# A nanobody against a calponin-homology domain

An aspartate on a helix marks this site on a calponin-homology (CH) domain-containing protein from Rhabditida. Beside it runs a loop that carries a glutamate and several nonpolar side chains. All structures and binding outcomes here are computed, not measured.

Target sequence: MAARTNMFKQMDRVNSSTSPRLMNPNSIKDALLRWVQSRIQGYPNVNVTNFSSSWADGMAFCALIHRFAPDAFDFNKLDAKNRRQNFELAFRVAEEHGICPLLEVDDMILMGDRPDWKCVFTYVQCFYKQFRDHP

Starting nanobody: QVQLVEYGGGSVQAGGYLRLSCVASGSISSIFRMGWYRQAPGKERELVASIYISGGTVYADSVKGRFTISRDNAKNTVYLQMNSLKPEDTAVYYCAARYDLSRSSKYWGQGTQVTVSS

Structure prediction before any mutation:
């Protein structure tokens, strides 16, 4: 079925193909980006345009998990400057909701403003897999 | 069940080099992240370097430019090349691994001693 893709099996080929039937690696990356953008629409001061710098302060992870767990914390009390706290909160809440904690907070902090996009992409695919059927 | 074994520890004079390896054995499907940590006497364990299955690497500021982490995915082995060693690098070095399976725990090796004399 062309609409359903195992994104984990295609991770190593994200940037190598044209888009003949909607399933080339660039189409998969773009589709996941659009899914994230759709799910976090309305969250203030969060603008996701990539899988690297857009995630560097942890606010995008907080917005994404909060969309699916709105009672877990008050998003409006968060501060983009508190990067470590944001990562710790998002990754903990995500794990409580069935998402394997693939990223380490210390790694994200040390990667700074441009975290490794493949690592972020892989972790965000876990959100999609977990919540793709969520209303 | 996963076992991690560190190799390559030892004693060396300041300015020298060592290469550590961490071999993962047992039932393994894939390893998403492997990292090196160290613990000096009287101090807490700290991150030294990590490498993700993607090839992405992370280094503590204290070792940047001196240490290089690398990975042989076919052997599930991670290496730590340690150059320009300083007495402050003296510690027990541990490797750790995290899998892309639904596991929340990290797996730790038993550690290997690195001693750098002045």
């Amino acid at each position: 079925m062309a609409a359903r893709t195992n994104m984990f099996k295609q991770m190593d080929r994200v940037n190598s193909s044209t888009s003949p039937r909607l399933m080339n690696p660039n189409s998969i990356k773009d589709a996941l980006l659009r899914w994230v953008q759709s799910r976090i629409q309305g969250y203030p001061n969060v603008n996701v345009t990539n899988f690297s710098s857009s995630w560097a302060d942890g606010m995008a992870f907080c917005a994404l998990i909060h969309r699916f767990a709105p009672d877990a914390f008050d998003f409006n009390k968060l501060d983009a400057k508190n990067r470590r706290q944001n990562f710790e909160l998002a990754f903990r809440v995500a794990e409580e909701h069935g998402i394997c904690p693939l990223l380490e907070v210390d790694d994200m902090i040390l990667m700074g403003d441009r975290p490794d996009w493949k690592c972020v992409f892989t972790y965000v695919q876990c959100f999609y897999k977990q919540f793709r059927d969520h209303p | 069940q996963v076992q991690l074994v560190e190799y390559g520890g030892g004693s060396v004079q300041a300015g020298g080099y060592l290469r550590l390896s961490c071999v993962a054995s047992g039932s393994i499907s894939s390893i998403f992240r492997m990292g090196w940590y160290r613990q000096a006497p009287g101090k807490e364990r700290e991150l030294v370097a990590s490498i993700y299955i993607s090839g992405g690497t992370v280094y503590a500021d204290s070792v940047k430019g001196r240490f290089t982490i690398s990975r042989d995915n076919a052997k599930n082995t991670v290496y730590l090349q340690m150059n320009s060693l300083k007495p402050e690098d003296t510690a027990v070095y541990y490797c750790a691994a995290r899998y892309d399976l639904s596991r929340s725990s990290k797996y730790w090796g038993q550690g290997t001693q690195v001693t750098v004399s002045s």

Numbering is sequential along each chain, with no antibody scheme. At the start, binder Arg33, Ser50 and Tyr52 surround that aspartate, target Asp107, while binder Arg98 and Lys106 form salt bridges with target Glu104. Each variant is built on, and compared with, the incumbent, the best design so far.

## The CDR2 tip

Binder Ser54 rests against target Lys118. Is the S54H variant a predicted improvement over the starting design?

Yes, it is, and it becomes the incumbent. His54 keeps that contact, reaches target Cys119 and hydrogen-bonds to target Asp116. Its polar ring probably spans a gap that serine cannot.

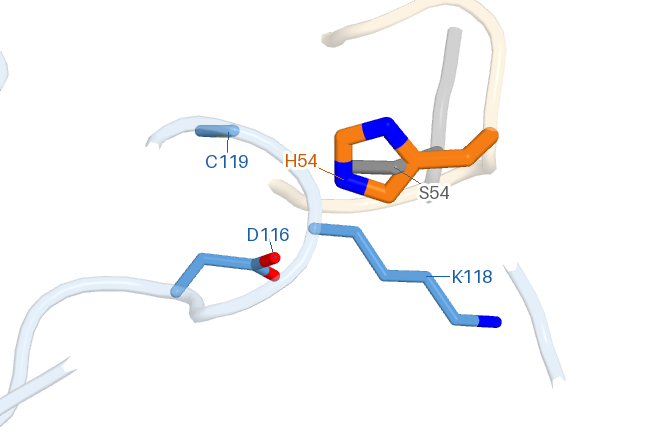
S54H, with the old side chain gray, the new one orange, and target Asp116, Lys118 and Cys119 blue. In every panel, a dashed line is a polar contact in that particular model; the discussion ignores those that don't recur across predictions.

## CDR3 and the target loop

Binder Phe32 lies against target Leu102 and Thr122, binder Asp100 grazes target Cys100 and Leu102, and binder Arg103 has no stable partner. Does F32Y+D100P+R103F weaken predicted binding?

No, it strengthens it, and all three mutations carry forward. Tyr32 keeps the same neighbors, Pro100 brushes target Leu102, and Phe103 settles across target Glu95, Gly98, Ile99, Cys100 and Pro101. Burying this ring plausibly helps, though the variant does not isolate it.

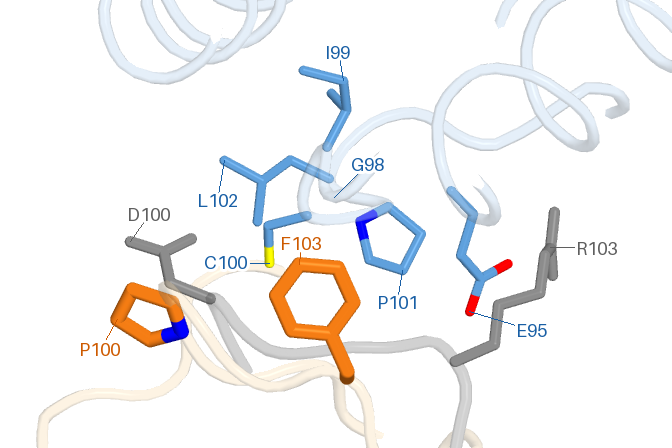
R103F and D100P beside target Glu95 and Gly98 through Leu102, with the old binder overlaid on the new pose.

Binder Pro100 only skims target Leu102. Does P100L raise, lower or preserve predicted binding?

It lowers it. Leu100 grazes target Arg4, and binder Phe103 loses target Gly98 and Ile99. Proline's rigid backbone may hold CDR3 in a shape that seats the aromatic ring.

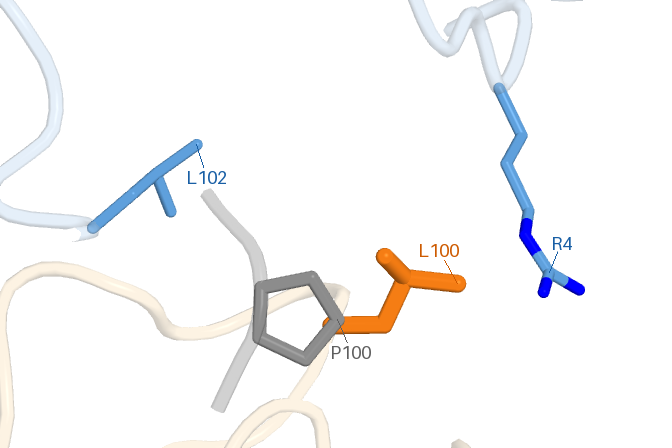
P100L with target Arg4 and Leu102.

## Both flanks of the site

Binder Tyr32 contacts target Leu102 and Thr122, binder His54 meets target Lys118, and binder Phe103 covers the target loop. Is Y32F+H54A+F103R expected to improve on the incumbent?

No, it is a large step backward. Phe32 retains only target Leu102, Ala54 scarcely reaches target Lys118 and Thr122, and Arg103 just brushes target Glu95. Lost packing on both flanks is the likely cost.

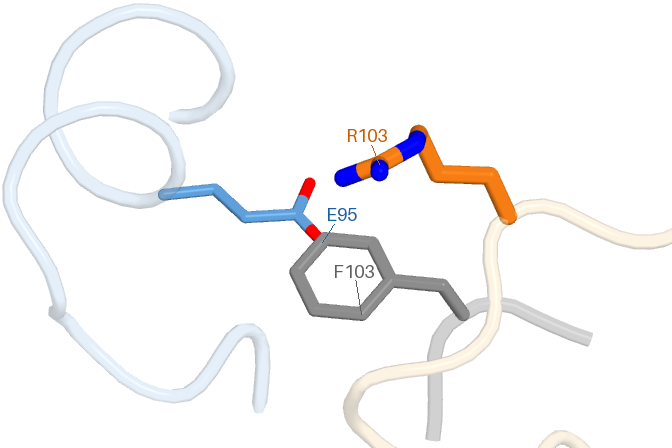
F103R near target Glu95, with the old binder overlaid on the new pose.

Binder Tyr52 hydrogen-bonds to target Asp107, and binder Val58 sits against target Asp107, Leu110 and Met111. Binder Ser102 skims the loop that binder Phe103 covers. Does Y52K+V58E+S102L+F103N weaken modelled binding?

Yes, severely. The nanobody cannot be placed reliably, so its new contacts are unknown. Removing aromatic rings and putting an acid near target Asp107 could both contribute.

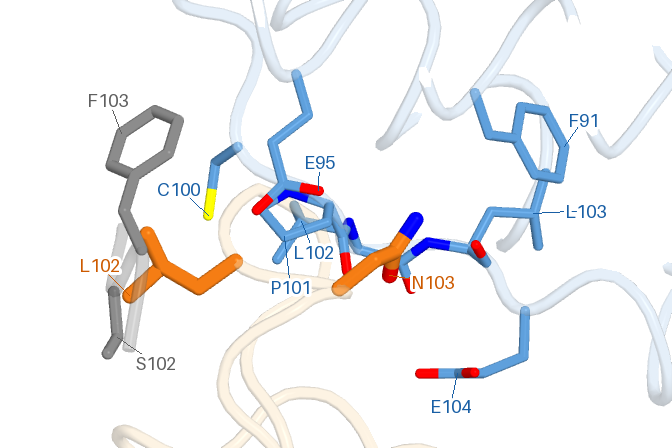
F103N and S102L overlaid on the earlier pose, near target Phe91, Glu95 and Cys100 through Glu104.

Binder Leu101 lightly touches target Cys100 and Leu102. Does L101F raise, lower or preserve computed binding?

It roughly preserves it, and the incumbent stays. Phe101 touches the same residues just as lightly, suggesting that neither side chain is much buried.

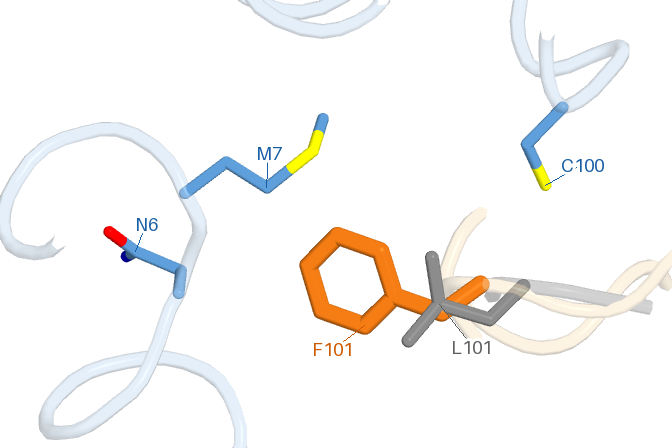
L101F with target Asn6, Met7 and Cys100.

## CDR2 and the charged patch

Binder Tyr52 engages target Asp107 and Cys119, binder His54 leans on target Lys118, and binder Lys106 pairs with target Glu104. Is Y52N+H54E+K106V a predicted improvement?

No, it is a major setback. No trustworthy arrangement of the complex emerges. Adding an acid and removing a base probably suits this acidic surface poorly, as may losing the tyrosine ring.

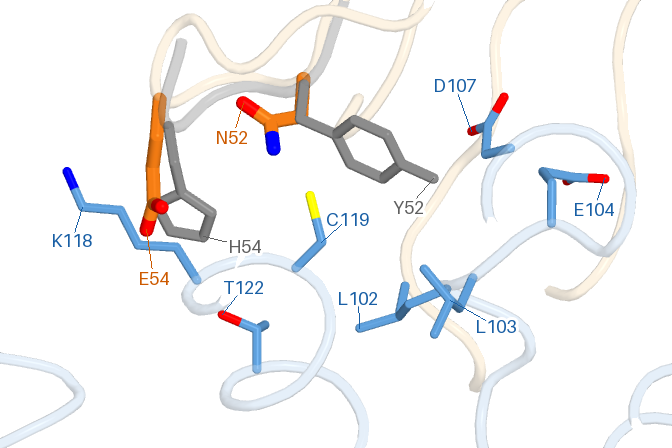
Y52N and H54E overlaid on the earlier pose, near target residues including Asp107, Lys118 and Cys119.

Binder Gly56 just reaches target Asp116, while binder His54 and Lys106 meet target Lys118 and Glu104, respectively. Does H54I+G56Y+K106N weaken predicted binding?

Yes, greatly. Again the placement is too uncertain to read contacts. Loss of the histidine or the salt bridge may matter, but no mutation can be singled out.

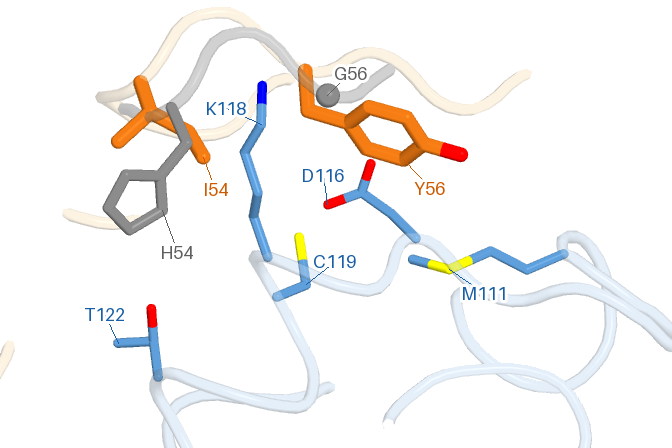
G56Y and H54I with target Met111, Asp116, Lys118, Cys119 and Thr122.

## Around target Pro101, Glu104 and Asp107

Binder Ser102 makes glancing contact with target Cys100 and Pro101. Does S102D raise, lower or preserve expected binding?

It lowers it. Asp102 finds no lasting partner, and binder Arg98 loses its packing and backbone hydrogen bond with target Pro101. Binder Phe103 trades target Gly98 for Leu102. A negative charge near an acidic surface may displace CDR3.

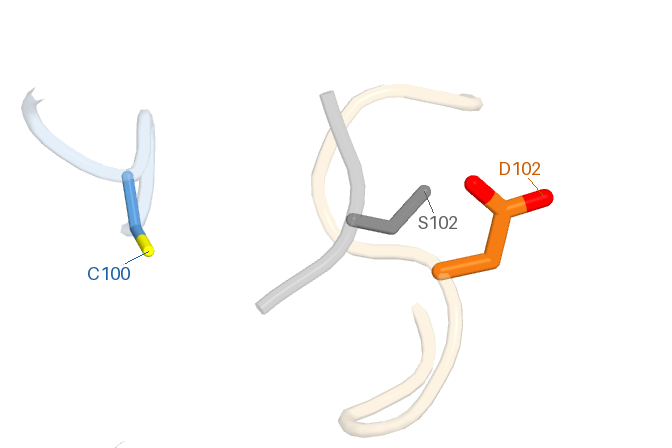
S102D beside target Cys100.

Binder Arg33 lies against target Glu104 and forms a salt bridge with target Asp107, while binder Tyr99 and Ser102 graze the target loop. Is R33K+Y99T+S102D a computed improvement?

No, it falls far behind. Lys33 pairs with both acids, but Thr99 and Asp102 hold nothing, and binder Ser50 and Arg98 lose their hydrogen bonds to target Asp107 and Pro101, respectively. S102D is unfavorable alone, so lysine's own effect is unclear.

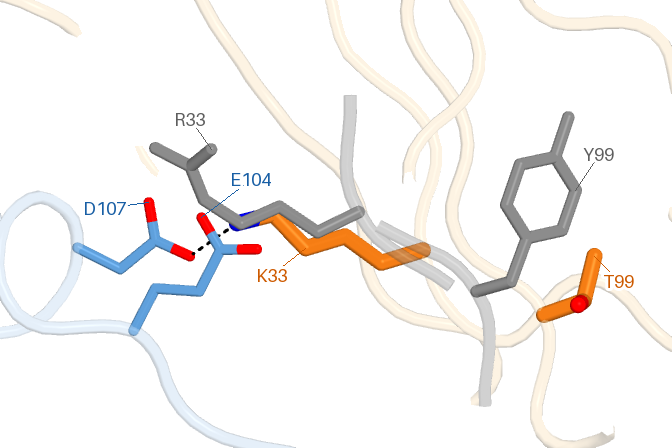
R33K and Y99T with target Glu104 and Asp107.

Binder Tyr32 contacts target Leu102 and Thr122, and binder Tyr52 hydrogen-bonds to target Asp107. Binder Gly56 skims target Asp116, and binder Arg98 holds target Pro101 and Glu104. Does Y32F+Y52W+G56Y+R98G weaken predicted binding?

Yes, it does. Phe32 keeps its neighbors, Trp52 reaches target Met111 but lacks the hydrogen bond, and Gly98 loses arginine's contacts. Tyr56 lies against target Met111 and Asp116. The lost polar interactions may outweigh the added packing.

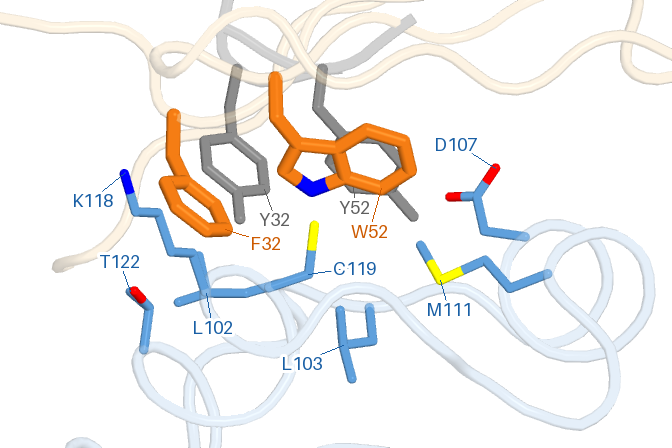
Y52W and Y32F among target residues including Leu102, Asp107, Met111 and Thr122.

## The rings around the rim

Binder His54 rests on target Lys118. Does H54Q raise, lower or preserve modelled binding?

It lowers it sharply. Gln54 still meets target Lys118 and adds target Thr122, so local contacts do not explain the drop. Farther away, binder Arg98 releases target Pro101, hinting that the histidine influences how the whole nanobody sits.

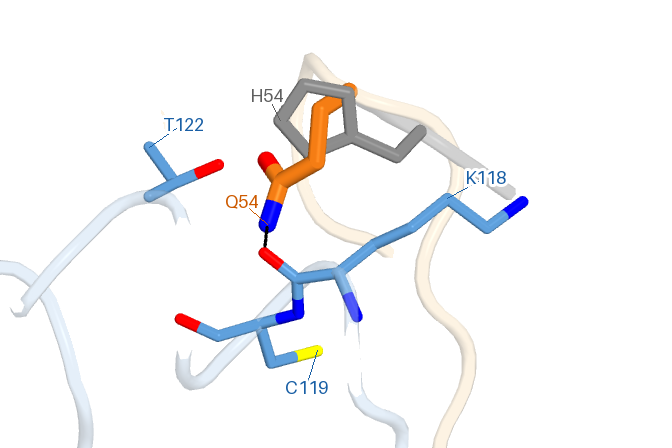
H54Q with target Lys118, Cys119 and Thr122.

Binder Tyr32 covers target Leu102 and Thr122, binder Arg33 and Arg98 pair with target Asp107 and Glu104, respectively, and binder Leu101 brushes the loop. Is Y32R+R33N+R98A+L101I a predicted improvement?

No, it is much worse. The nanobody shifts, with Arg32 taking over target Pro101 and Glu104, and Asn33 hydrogen-bonding to that glutamate. Ala98 and Ile101 touch little or nothing. Target Asp107 loses its salt bridge and its bond to binder Ser50, which the new contacts apparently cannot offset.

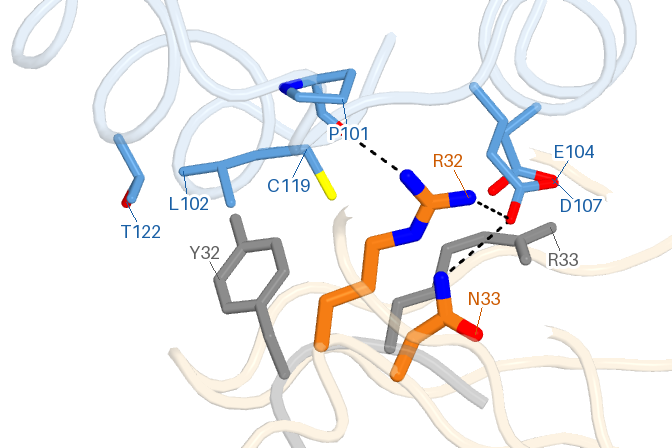
Y32R and R33N among target residues including Pro101, Leu102, Glu104 and Asp107.

Binder Tyr32 sits on target Leu102 and Thr122, while binder Ser102 touches the target loop lightly and binder Phe103 broadly. Does Y32Q+S102P+F103H weaken computed binding?

Yes, it does. The binder moves, Gln32 keeps only target Leu102, and neither Pro102 nor His103 stays in contact. A new hydrogen bond from binder Ser104 to target Glu95 seems too little to replace the aromatic packing.

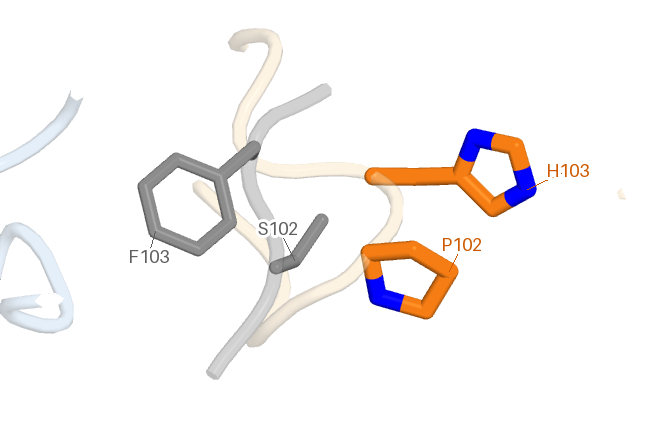
F103H and S102P, with the old binder overlaid on the new pose and no target residue close enough to draw.

Binder Phe103 spans target Glu95 and Gly98 through Pro101. Does F103L raise, lower or preserve predicted binding?

It lowers it. Leu103 reaches only target Cys100 and Leu102. This isolated mutation suggests that being nonpolar is not enough, and that a broad, flat ring fits the loop better.

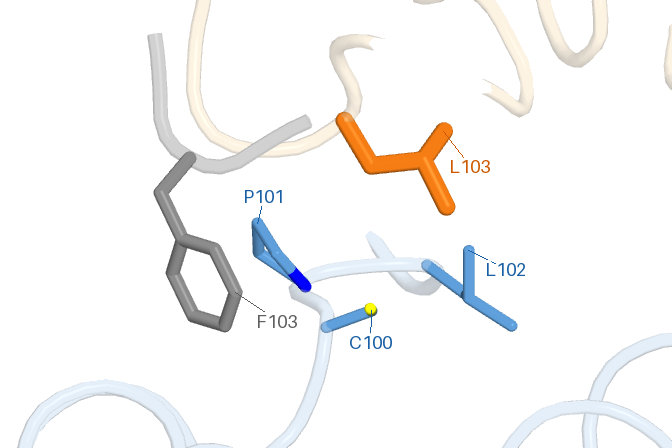
F103L with target Cys100, Pro101 and Leu102, the old binder overlaid on the new pose.

Binder Ser30 has no regular partner, and binder Tyr32 contacts target Leu102 and Thr122. Binder Gly56 grazes target Asp116, and binder Leu101 skims the loop. Is S30N+Y32F+G56F+L101F expected to improve on the incumbent?

Yes, it is an improvement, and all four mutations are kept. Asn30 stays free, Phe32 keeps the same neighbors, and Phe101 remains peripheral. Phe56 lies against target Met111 and Asp116, binder Tyr52 gains target Met111, and binder His54 recovers a hydrogen bond to target Asp116 that the previous incumbent lacks. Binder Leu47 loses target Leu110, and binder Arg98 its backbone hydrogen bond. Filling the space beside position 56 is a plausible cause of the gain, though G56F is never tested alone.

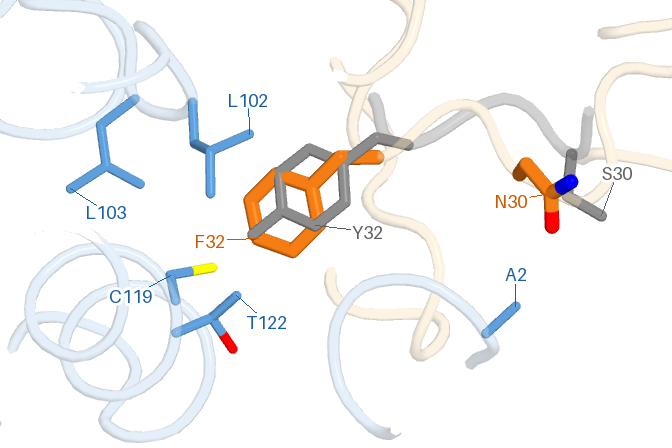
Y32F and S30N with target Ala2, Leu102, Leu103, Cys119 and Thr122.

## The whole interface

This last variant is the best overall, with a confidently modelled interface and far better predicted binding than the start. Its net mutations are S30N+S54H+G56F+D100P+L101F+R103F.

Final sequence: QVQLVEYGGGSVQAGGYLRLSCVASGSISNIFRMGWYRQAPGKERELVASIYIHGFTVYADSVKGRFTISRDNAKNTVYLQMNSLKPEDTAVYYCAARYPFSFSSKYWGQGTQVTVSS

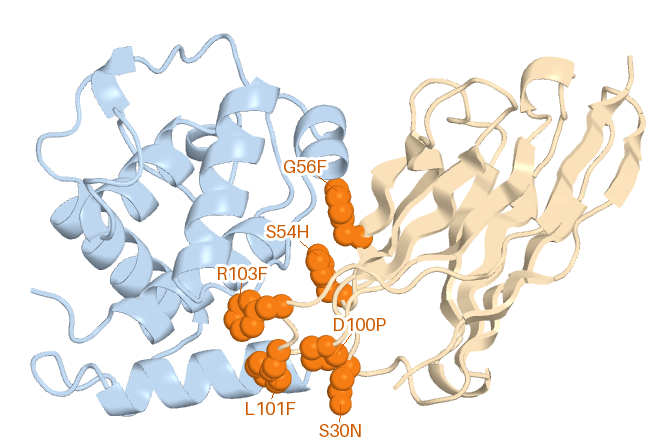
The final complex, with the target pale blue, the binder pale orange and side chains that differ from the start as orange spheres.

The predictions favor a polar center matched to the target's acids. Binder Arg33, Ser50 and Tyr52 supply positive charge and hydroxyls to target Asp107, while binder Arg98 and Lys106 pair with target Glu104. None of these is mutated alone, so their individual weights are uncertain.

Around that center, they favor rings and nonpolar packing. Single mutations support binder His54 beside target Lys118, and binder Phe103 on the target loop, with binder Pro100 probably shaping CDR3. Less direct evidence supports an aromatic residue at binder position 32 over target Leu102, and binder Phe56 and Val58 around target Met111. Binder position 101 accepts leucine or phenylalanine.

They disfavor aspartate at binder position 102, glutamine at 54, leucine at 100 or 103, and combinations that strip the target's acids of their partners.